# Designing a nanobody against a GspE N-terminal domain protein

The surface this nanobody covers is mostly helical, mixing exposed hydrophobic side chains with a run of acidic ones and taking in both ends of the chain. It belongs to a bacterial type II secretion system protein GspE N-terminal domain-containing protein.

Target sequence: MAIEEYEKRFGAIAVEQGYISLEQLLEAMKVQVTEDIEQKKHRPIGQILFELGYMSDSQIEEVLDLVVPKNG

Starting nanobody: QVKLQQSGGGLVQPGGSLRLSCAASESVGFDDTMGWYRQAPGNQRELVATIRSSGYTKYADSVKGRFTISRDNAKNTVYLQMNNLEPGDTAVYYCNLNKVVNGEYRVDYWGQGTQVTVSS

A model of the two together, with the target as the first chain:
Amino acid sequence: MAIEEYEKRFGAIAVEQGYISLEQLLEAMKVQVTEDIEQKKHRPIGQILFELGYMSDSQIEEVLDLVVPKNG
Amino acid sequence: QVKLQQSGGGLVQPGGSLRLSCAASESVGFDDTMGWYRQAPGNQRELVATIRSSGYTKYADSVKGRFTISRDNAKNTVYLQMNNLEPGDTAVYYCNLNKVVNGEYRVDYWGQGTQVTVSS
């Protein structure tokens, strides 16, 4: 899965689970794109959502397990 | 390739305490998790505790209240403080790093293992 596809899937699942709104996701994506362009660095979307206060660590872990299931 | 260097372990009487350490050769990312697993002879390897870079922790029911996982971000090191040890805690303890790679798959890195023996 390409990095962009991973970020979209993470975001979509987080909204579907009710952990964030679409507006909160879009805000985090704007932060991420801005950092990519202006600072030439990339933070995962889950980290940005955590630091903005929109997702807890446990919610992020749950969504990560849905996007990238643990092996066996 | 990440390397995990473990230290600690040994022989202790019931009710005693030990502290395990595990140093990672690289910084751990936000999506990654470090933890401790243990394996007694004839059993499957089982989760003991995990910790994320944020400090969020999880514990197996069998060790809650007795074991504490912690981390020192400056040293890329996690610790397992084991108190009130019981004979059932006897096992080889393995440090684990679970990395999420490119959002596609997970890779597990394992430390070399250290024996913990609880006997009278």

At the start, the binder's CDR1 loop sits against target Phe50, Ile60 and Leu64, CDR2 faces target Asp57 and Glu61, and CDR3 reaches target Met1, Asp65 and Val68. Numbering is sequential along each chain, not by an antibody scheme. Edited residues are always the binder's, and each variant is made from and compared with the best design so far, the current lead. However plausible, the structures and binding effects here are computed, not measured.

1. Phe30 in CDR1 rests against target Gly46, Gln47, Phe50 and Ile60. What follows from changing Phe30 to Asp? Prediction: The edit is computed to be strongly unfavorable. No reliable bound arrangement emerges, probably because a short, charged side chain cannot replace a ring on a largely nonpolar patch.

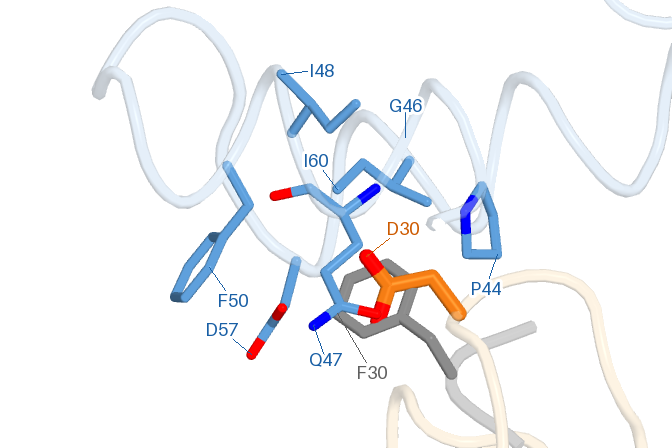
Phe30 to Asp near target Gln47, Phe50 and Ile60, with the old side chain gray, the new one orange and target residues blue. These views use one predicted model apiece and draw its polar contacts as dashes; the text goes by what most predictions agree on, which may be fewer bonds.

2. Thr33 has no steady contact, Arg52 grazes target Ile60, Glu61 and Leu64, Tyr56 lies on target Asp57 and Ser58, and Gly103 skims the surface. What about Thr33 to Ile, Arg52 to Lys, Tyr56 to Glu and Gly103 to Leu? Prediction: This is a far poorer predicted binder, with no dependable placement. Glu56 may be repelled by the acidic helix, though no edit is isolated.

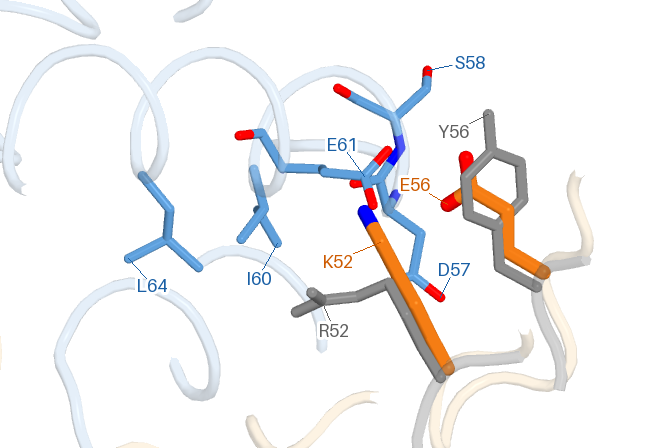
Tyr56 to Glu and Arg52 to Lys, laid onto the earlier pose, near target Asp57 and Glu61.

3. Gly103 in CDR3 only brushes target Met1, Tyr6, Val67 and Val68. How does Gly103 to Asn fare? Prediction: The modelled interface deteriorates. Asn103 does settle against target Ile3 and Tyr6, so contacts alone do not explain the loss. A polar amide may suit these neighbors poorly.

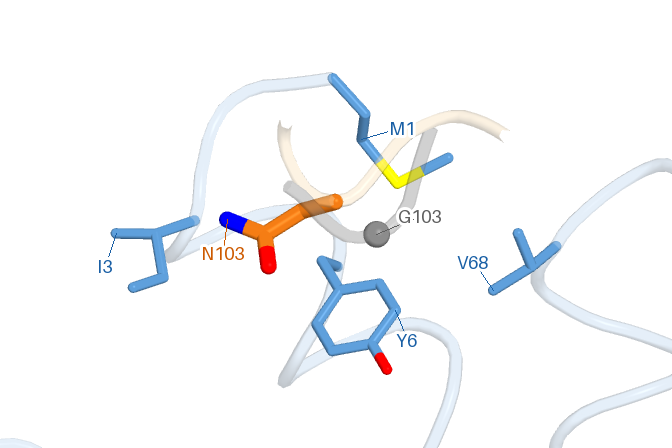
Gly103 to Asn beside target Ile3 and Tyr6.

4. The starting design remains the current lead, with Phe30 on the patch around target Phe50 and Ile60. What does Phe30 to Gln do? Prediction: It is heavily disfavored by the calculation, and the binder's position becomes uncertain. Since glutamine is neutral, losing the ring seems to matter even without an added charge.

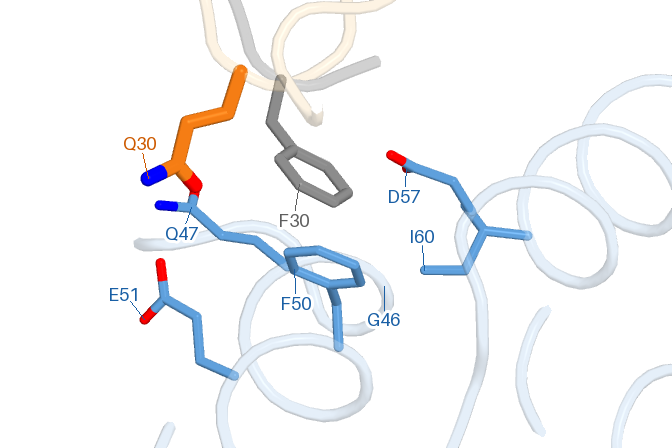
Phe30 to Gln, laid onto the earlier pose, near target Phe50 and Ile60.

5. In CDR3, Val101 has no steady partner, Gly103 and Tyr105 graze target Val68, and Glu104 hydrogen-bonds to the backbone of target Met1. What comes of Val101 to Glu, Gly103 to Leu, Glu104 to Ile and Tyr105 to Leu? Prediction: The combination is expected to hurt. No clear binding geometry results. Isoleucine's side chain cannot form the hydrogen bond, but any of the edits could be responsible.

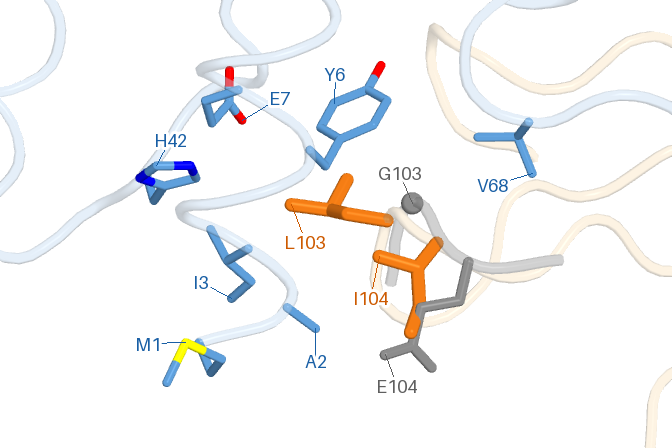
Glu104 to Ile and Gly103 to Leu near target Met1, Tyr6 and Val68.

6. Beside Phe30 on its nonpolar patch, Asp31 hydrogen-bonds to target Tyr6 and touches target Leu64, while Gly103 and Tyr105 make glancing contacts. What if we change Phe30 to Leu, Asp31 to Tyr, Gly103 to Ser and Tyr105 to Phe? Prediction: The modelled interface deteriorates sharply, leaving no trustworthy pose. Shrinking one CDR1 side chain while enlarging its neighbor may spoil the fit.

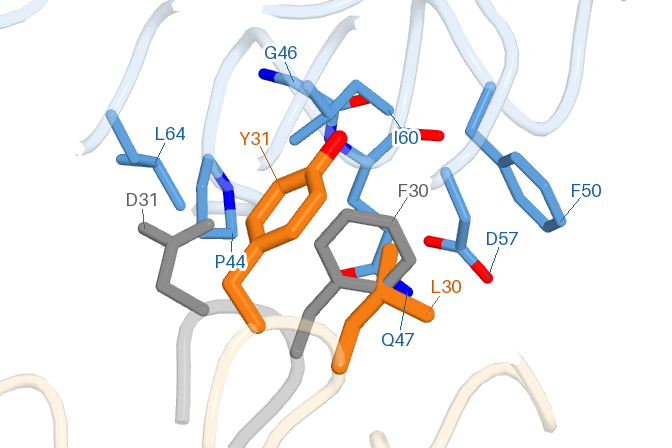
Asp31 to Tyr and Phe30 to Leu, laid onto the earlier pose, near target Phe50 and Leu64.

7. Asp31 holds a negative charge against target Tyr6 and Leu64. What is the effect of Asp31 to Asn? Prediction: The edit is computed to be favorable, and this variant becomes the current lead. Asn31 keeps both the hydrogen bond and the packing. A neutral amide of similar shape is probably easier to bury beside a leucine on an acidic surface.

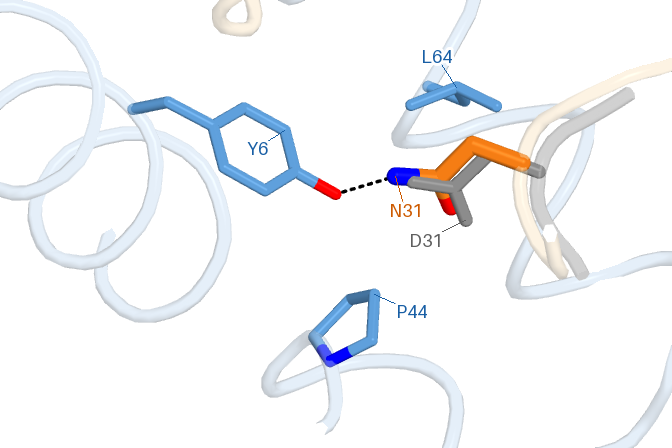
Asp31 to Asn beside target Tyr6, Pro44 and Leu64.

8. Asn31 now bonds to target Tyr6 and leans on target Leu64. How about Asn31 to Ile? Prediction: The result is a much poorer predicted binder that cannot be placed with confidence. The site may prefer a compact polar group to a branched hydrocarbon.

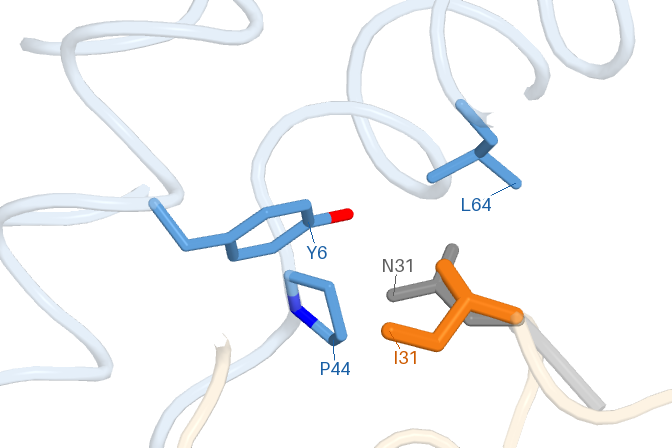
Asn31 to Ile beside target Tyr6, Pro44 and Leu64.

9. Tyr56 in CDR2 covers target Asp57 and Ser58. Where does Tyr56 to Leu take us? Prediction: It is favored by the calculation and joins Asn31 in the current lead. Leu56 covers the same residues, and binder Ser54 gains packing against target Asp57. The smaller side chain may let the loop sit closer.

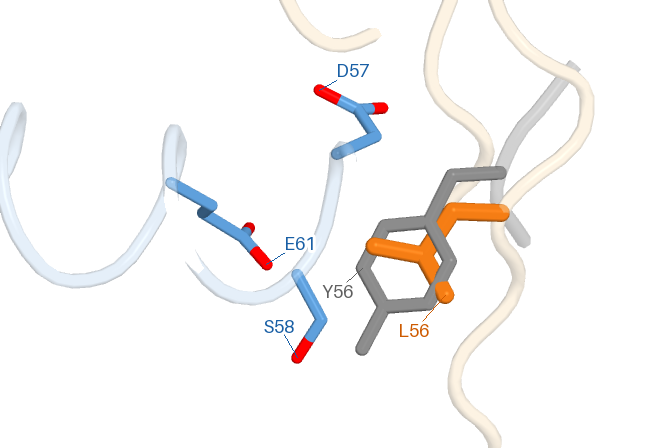
Tyr56 to Leu beside target Asp57, Ser58 and Glu61.

10. Phe30 and Asn31 span target Phe50, Ile60 and Leu64, while Arg52 now forms a salt bridge with target Asp57, which Leu56 also touches. What happens with Phe30 to Asn, Asn31 to Gly, Arg52 to Ala and Leu56 to Val? Prediction: Together they are expected to hurt badly. No convincing complex forms, plausibly because trimming both loops removes packing and a charge pair at once.

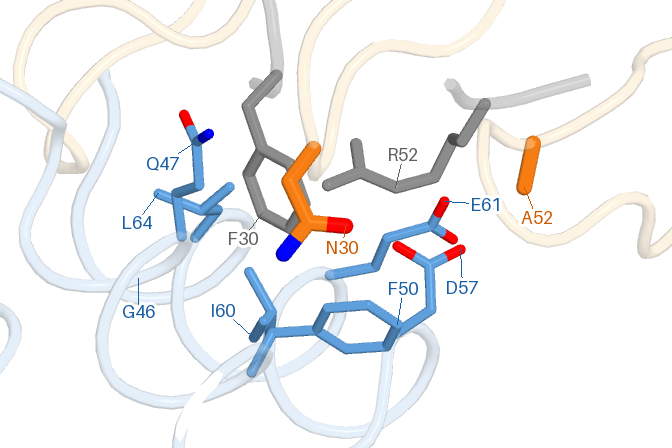
Phe30 to Asn and Arg52 to Ala near target Phe50, Asp57 and Glu61.

11. Tyr105 in CDR3 makes only light contact with target Val68. What should we expect from Tyr105 to Asn? Prediction: The change is computed to be highly unfavorable. Asn105 makes the same light contact, so the contacts offer no explanation. Perhaps the ring supports the loop's own shape.

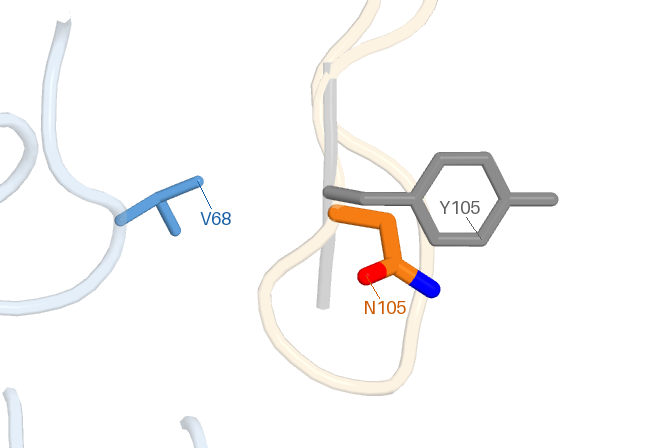
Tyr105 to Asn beside target Val68.

12. Asn31 meets target Tyr6 and Leu64, Ser53 has no steady partner, Leu56 lies on target Asp57 and Ser58, and Tyr105 brushes target Val68. What of Asn31 to Gly, Ser53 to Gly, Leu56 to Arg and Tyr105 to Pro? Prediction: The variant is strongly disfavored by the calculation, and its pose is unresolved. Glycine loosens a backbone and proline restricts it, so the loops may lose their shapes.

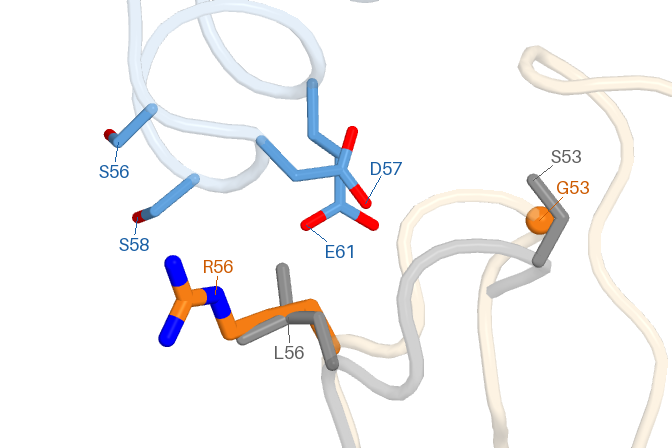
Leu56 to Arg and Ser53 to Gly, laid onto the earlier pose, near target Asp57 and Ser58.

13. Phe30, Leu56 and Tyr105 meet target Phe50, Asp57 and Val68 respectively, and Arg106 pairs with target Asp65. How do Phe30 to Tyr, Leu56 to Met, Tyr105 to Leu and Arg106 to Gln play out? Prediction: They give a far poorer predicted binder, without a settled position. A hydroxyl on the nonpolar patch and a lost salt bridge are both possible causes.

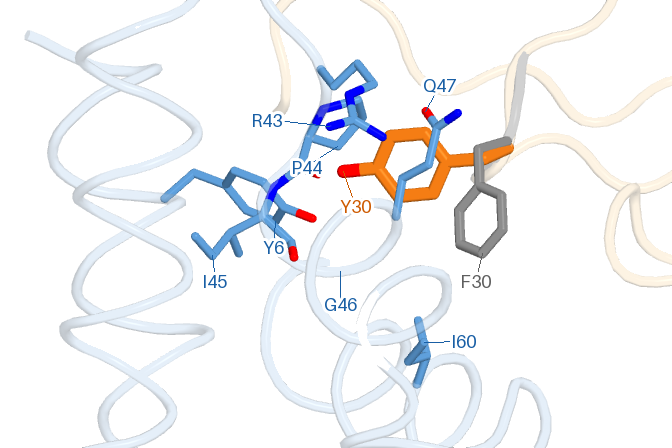
Phe30 to Tyr, laid onto the earlier pose, near target Gly46, Gln47 and Ile60.

14. Arg106 in CDR3 forms its salt bridge with target Asp65, hydrogen-bonds to the backbone of target Val68 and lies along target Lys70. What does Arg106 to Ile do alone? Prediction: The modelled interface deteriorates severely, and no reliable pose remains. The likely reason is that isoleucine lacks arginine's reach, charge and side-chain hydrogen-bond donors.

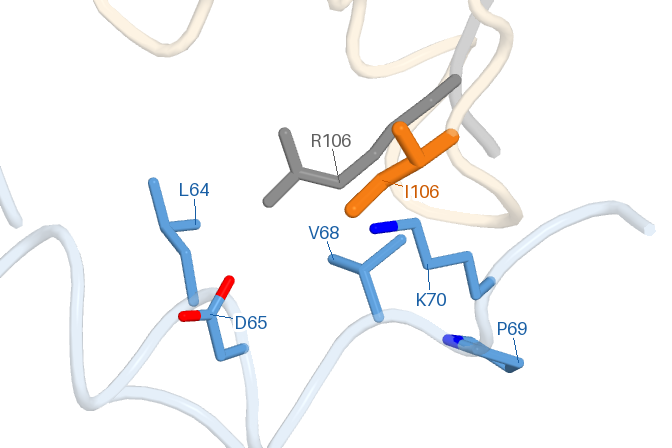
Arg106 to Ile near target Asp65, Val68 and Lys70.

15. In the current lead, Ser53 lacks a steady contact, Val100 touches target Leu64, Gly103 skims target Tyr6 and Val68, and Glu104 rests on target Ala2. What results from Ser53 to Ile, Val100 to Ile, Gly103 to Val and Glu104 to Arg? Prediction: This is a better predicted binder, and all four edits enter the current lead. Ile53 still has no steady partner, Ile100 stays on target Leu64, Val103 meets target Tyr6 and Glu7, and Arg104 also lies against that tyrosine, although Asn31 loses its hydrogen bond to it. Added packing and a charge better suited to an acidic target may outweigh that loss, but no single edit can be credited.

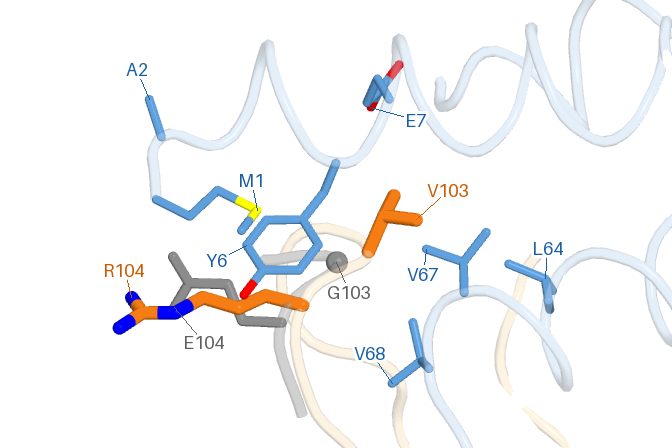
Gly103 to Val and Glu104 to Arg near target Ala2, Tyr6 and Glu7.

16. Val103 sits against target Tyr6 and Glu7. How does Val103 to Ile compare? Prediction: The edit is computed to be about neutral, so the current lead keeps valine. Ile103 contacts target Glu7 but no longer rests on target Tyr6, suggesting that the extra carbon finds nothing useful to fill.

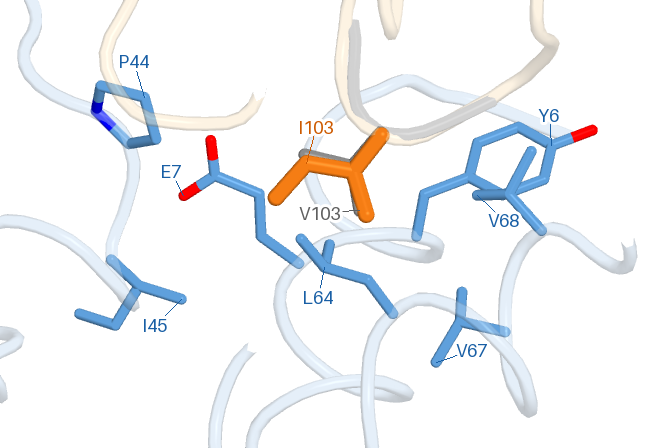
Val103 to Ile beside target Tyr6 and Glu7.

17. Ser54 touches target Phe50 and hydrogen-bonds to target Asp57, while Ile100, Arg104 and Tyr105 meet target Leu64, Tyr6 and, faintly, Val68. What follows from Ser54 to Asp, Ile100 to Pro, Arg104 to Lys and Tyr105 to His? Prediction: The set is expected to hurt greatly, and the binder's placement is uncertain. Asp54 may repel target Asp57 and proline may distort CDR3, though these effects cannot be separated.

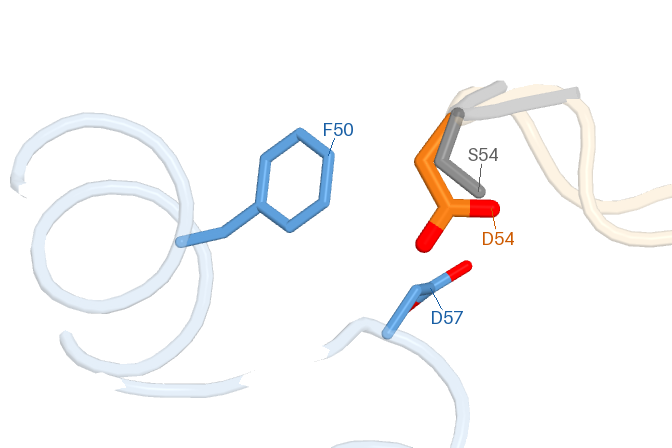
Ser54 to Asp, laid onto the earlier pose, near target Phe50 and Asp57.

18. Asn31 now touches target Pro44 and Leu64, Ser54 engages target Phe50 and Asp57, Ile100 meets target Leu64, and Asn102 meets target Ile3. What about Asn31 to His, Ser54 to Gly, Ile100 to Val and Asn102 to Leu? Prediction: The variant is disfavored by the calculation. His31 adds target Gly46, Val100 and Leu102 keep their partners, Leu56 reaches target Glu61, and binder residues 54 to 56 make backbone hydrogen bonds to target Asp57. However, position 54 leaves target Phe50 and Val103 leaves target Tyr6, and this lost packing on aromatic rings may outweigh the gains.

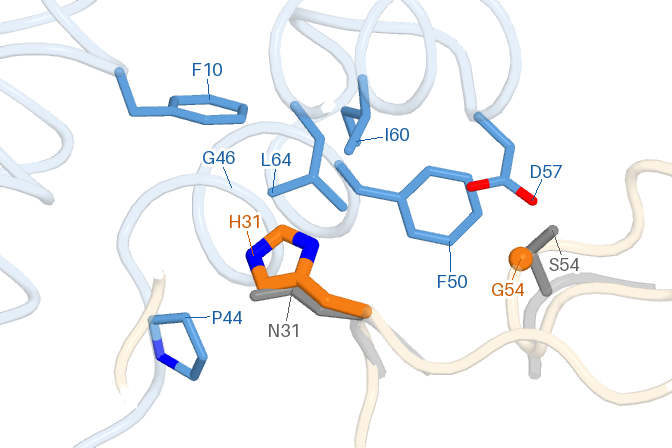
Asn31 to His and Ser54 to Gly near target Pro44, Phe50 and Asp57.

The best design overall is variant 15, carrying Asp31 to Asn, Ser53 to Ile, Tyr56 to Leu, Val100 to Ile, Gly103 to Val and Glu104 to Arg. It is a far better predicted binder than the start, with moderate confidence in its modelled interface.

Final sequence: QVKLQQSGGGLVQPGGSLRLSCAASESVGFNDTMGWYRQAPGNQRELVATIRISGLTKYADSVKGRFTISRDNAKNTVYLQMNNLEPGDTAVYYCNLNKIVNVRYRVDYWGQGTQVTVSS

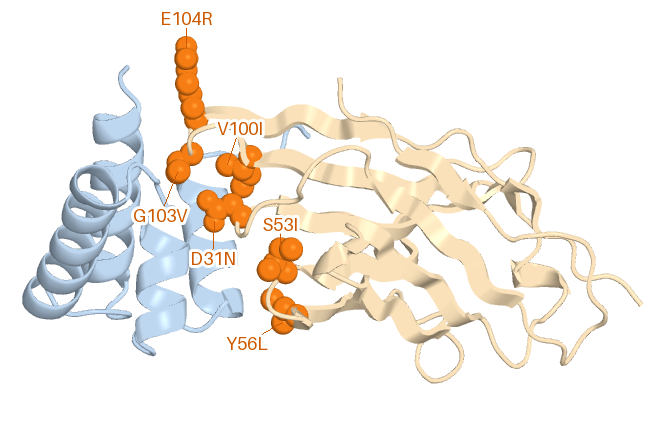
The whole final complex, with the target pale blue, the binder pale orange and side chains that differ from the start as orange spheres.

What, then, does this target want from a binder? The predictions favor two anchors: phenylalanine at binder position 30, on target Phe50 and Ile60, and arginine at 106, on target Asp65 and the Val68 backbone. They prefer compact, neutral asparagine at 31 and retain tyrosine at 105 despite its scant contact. In CDR2 they favor leucine at 56, in a loop where Arg52 and Lys58 pair with target Asp57 and Glu61 and Ser54 offers a small hydrogen-bonding side chain. Ile53, Ile100, Val103 and Arg104 are supported only as a group, which adds packing around target Tyr6.

The predictions argue against polar replacements at binder position 30, isoleucine at 31 or 106, and asparagine at 103 or 105. More tentatively, because these edits come only in combinations, they disfavor acidic side chains facing target Asp57 and new glycines or prolines in the binding loops.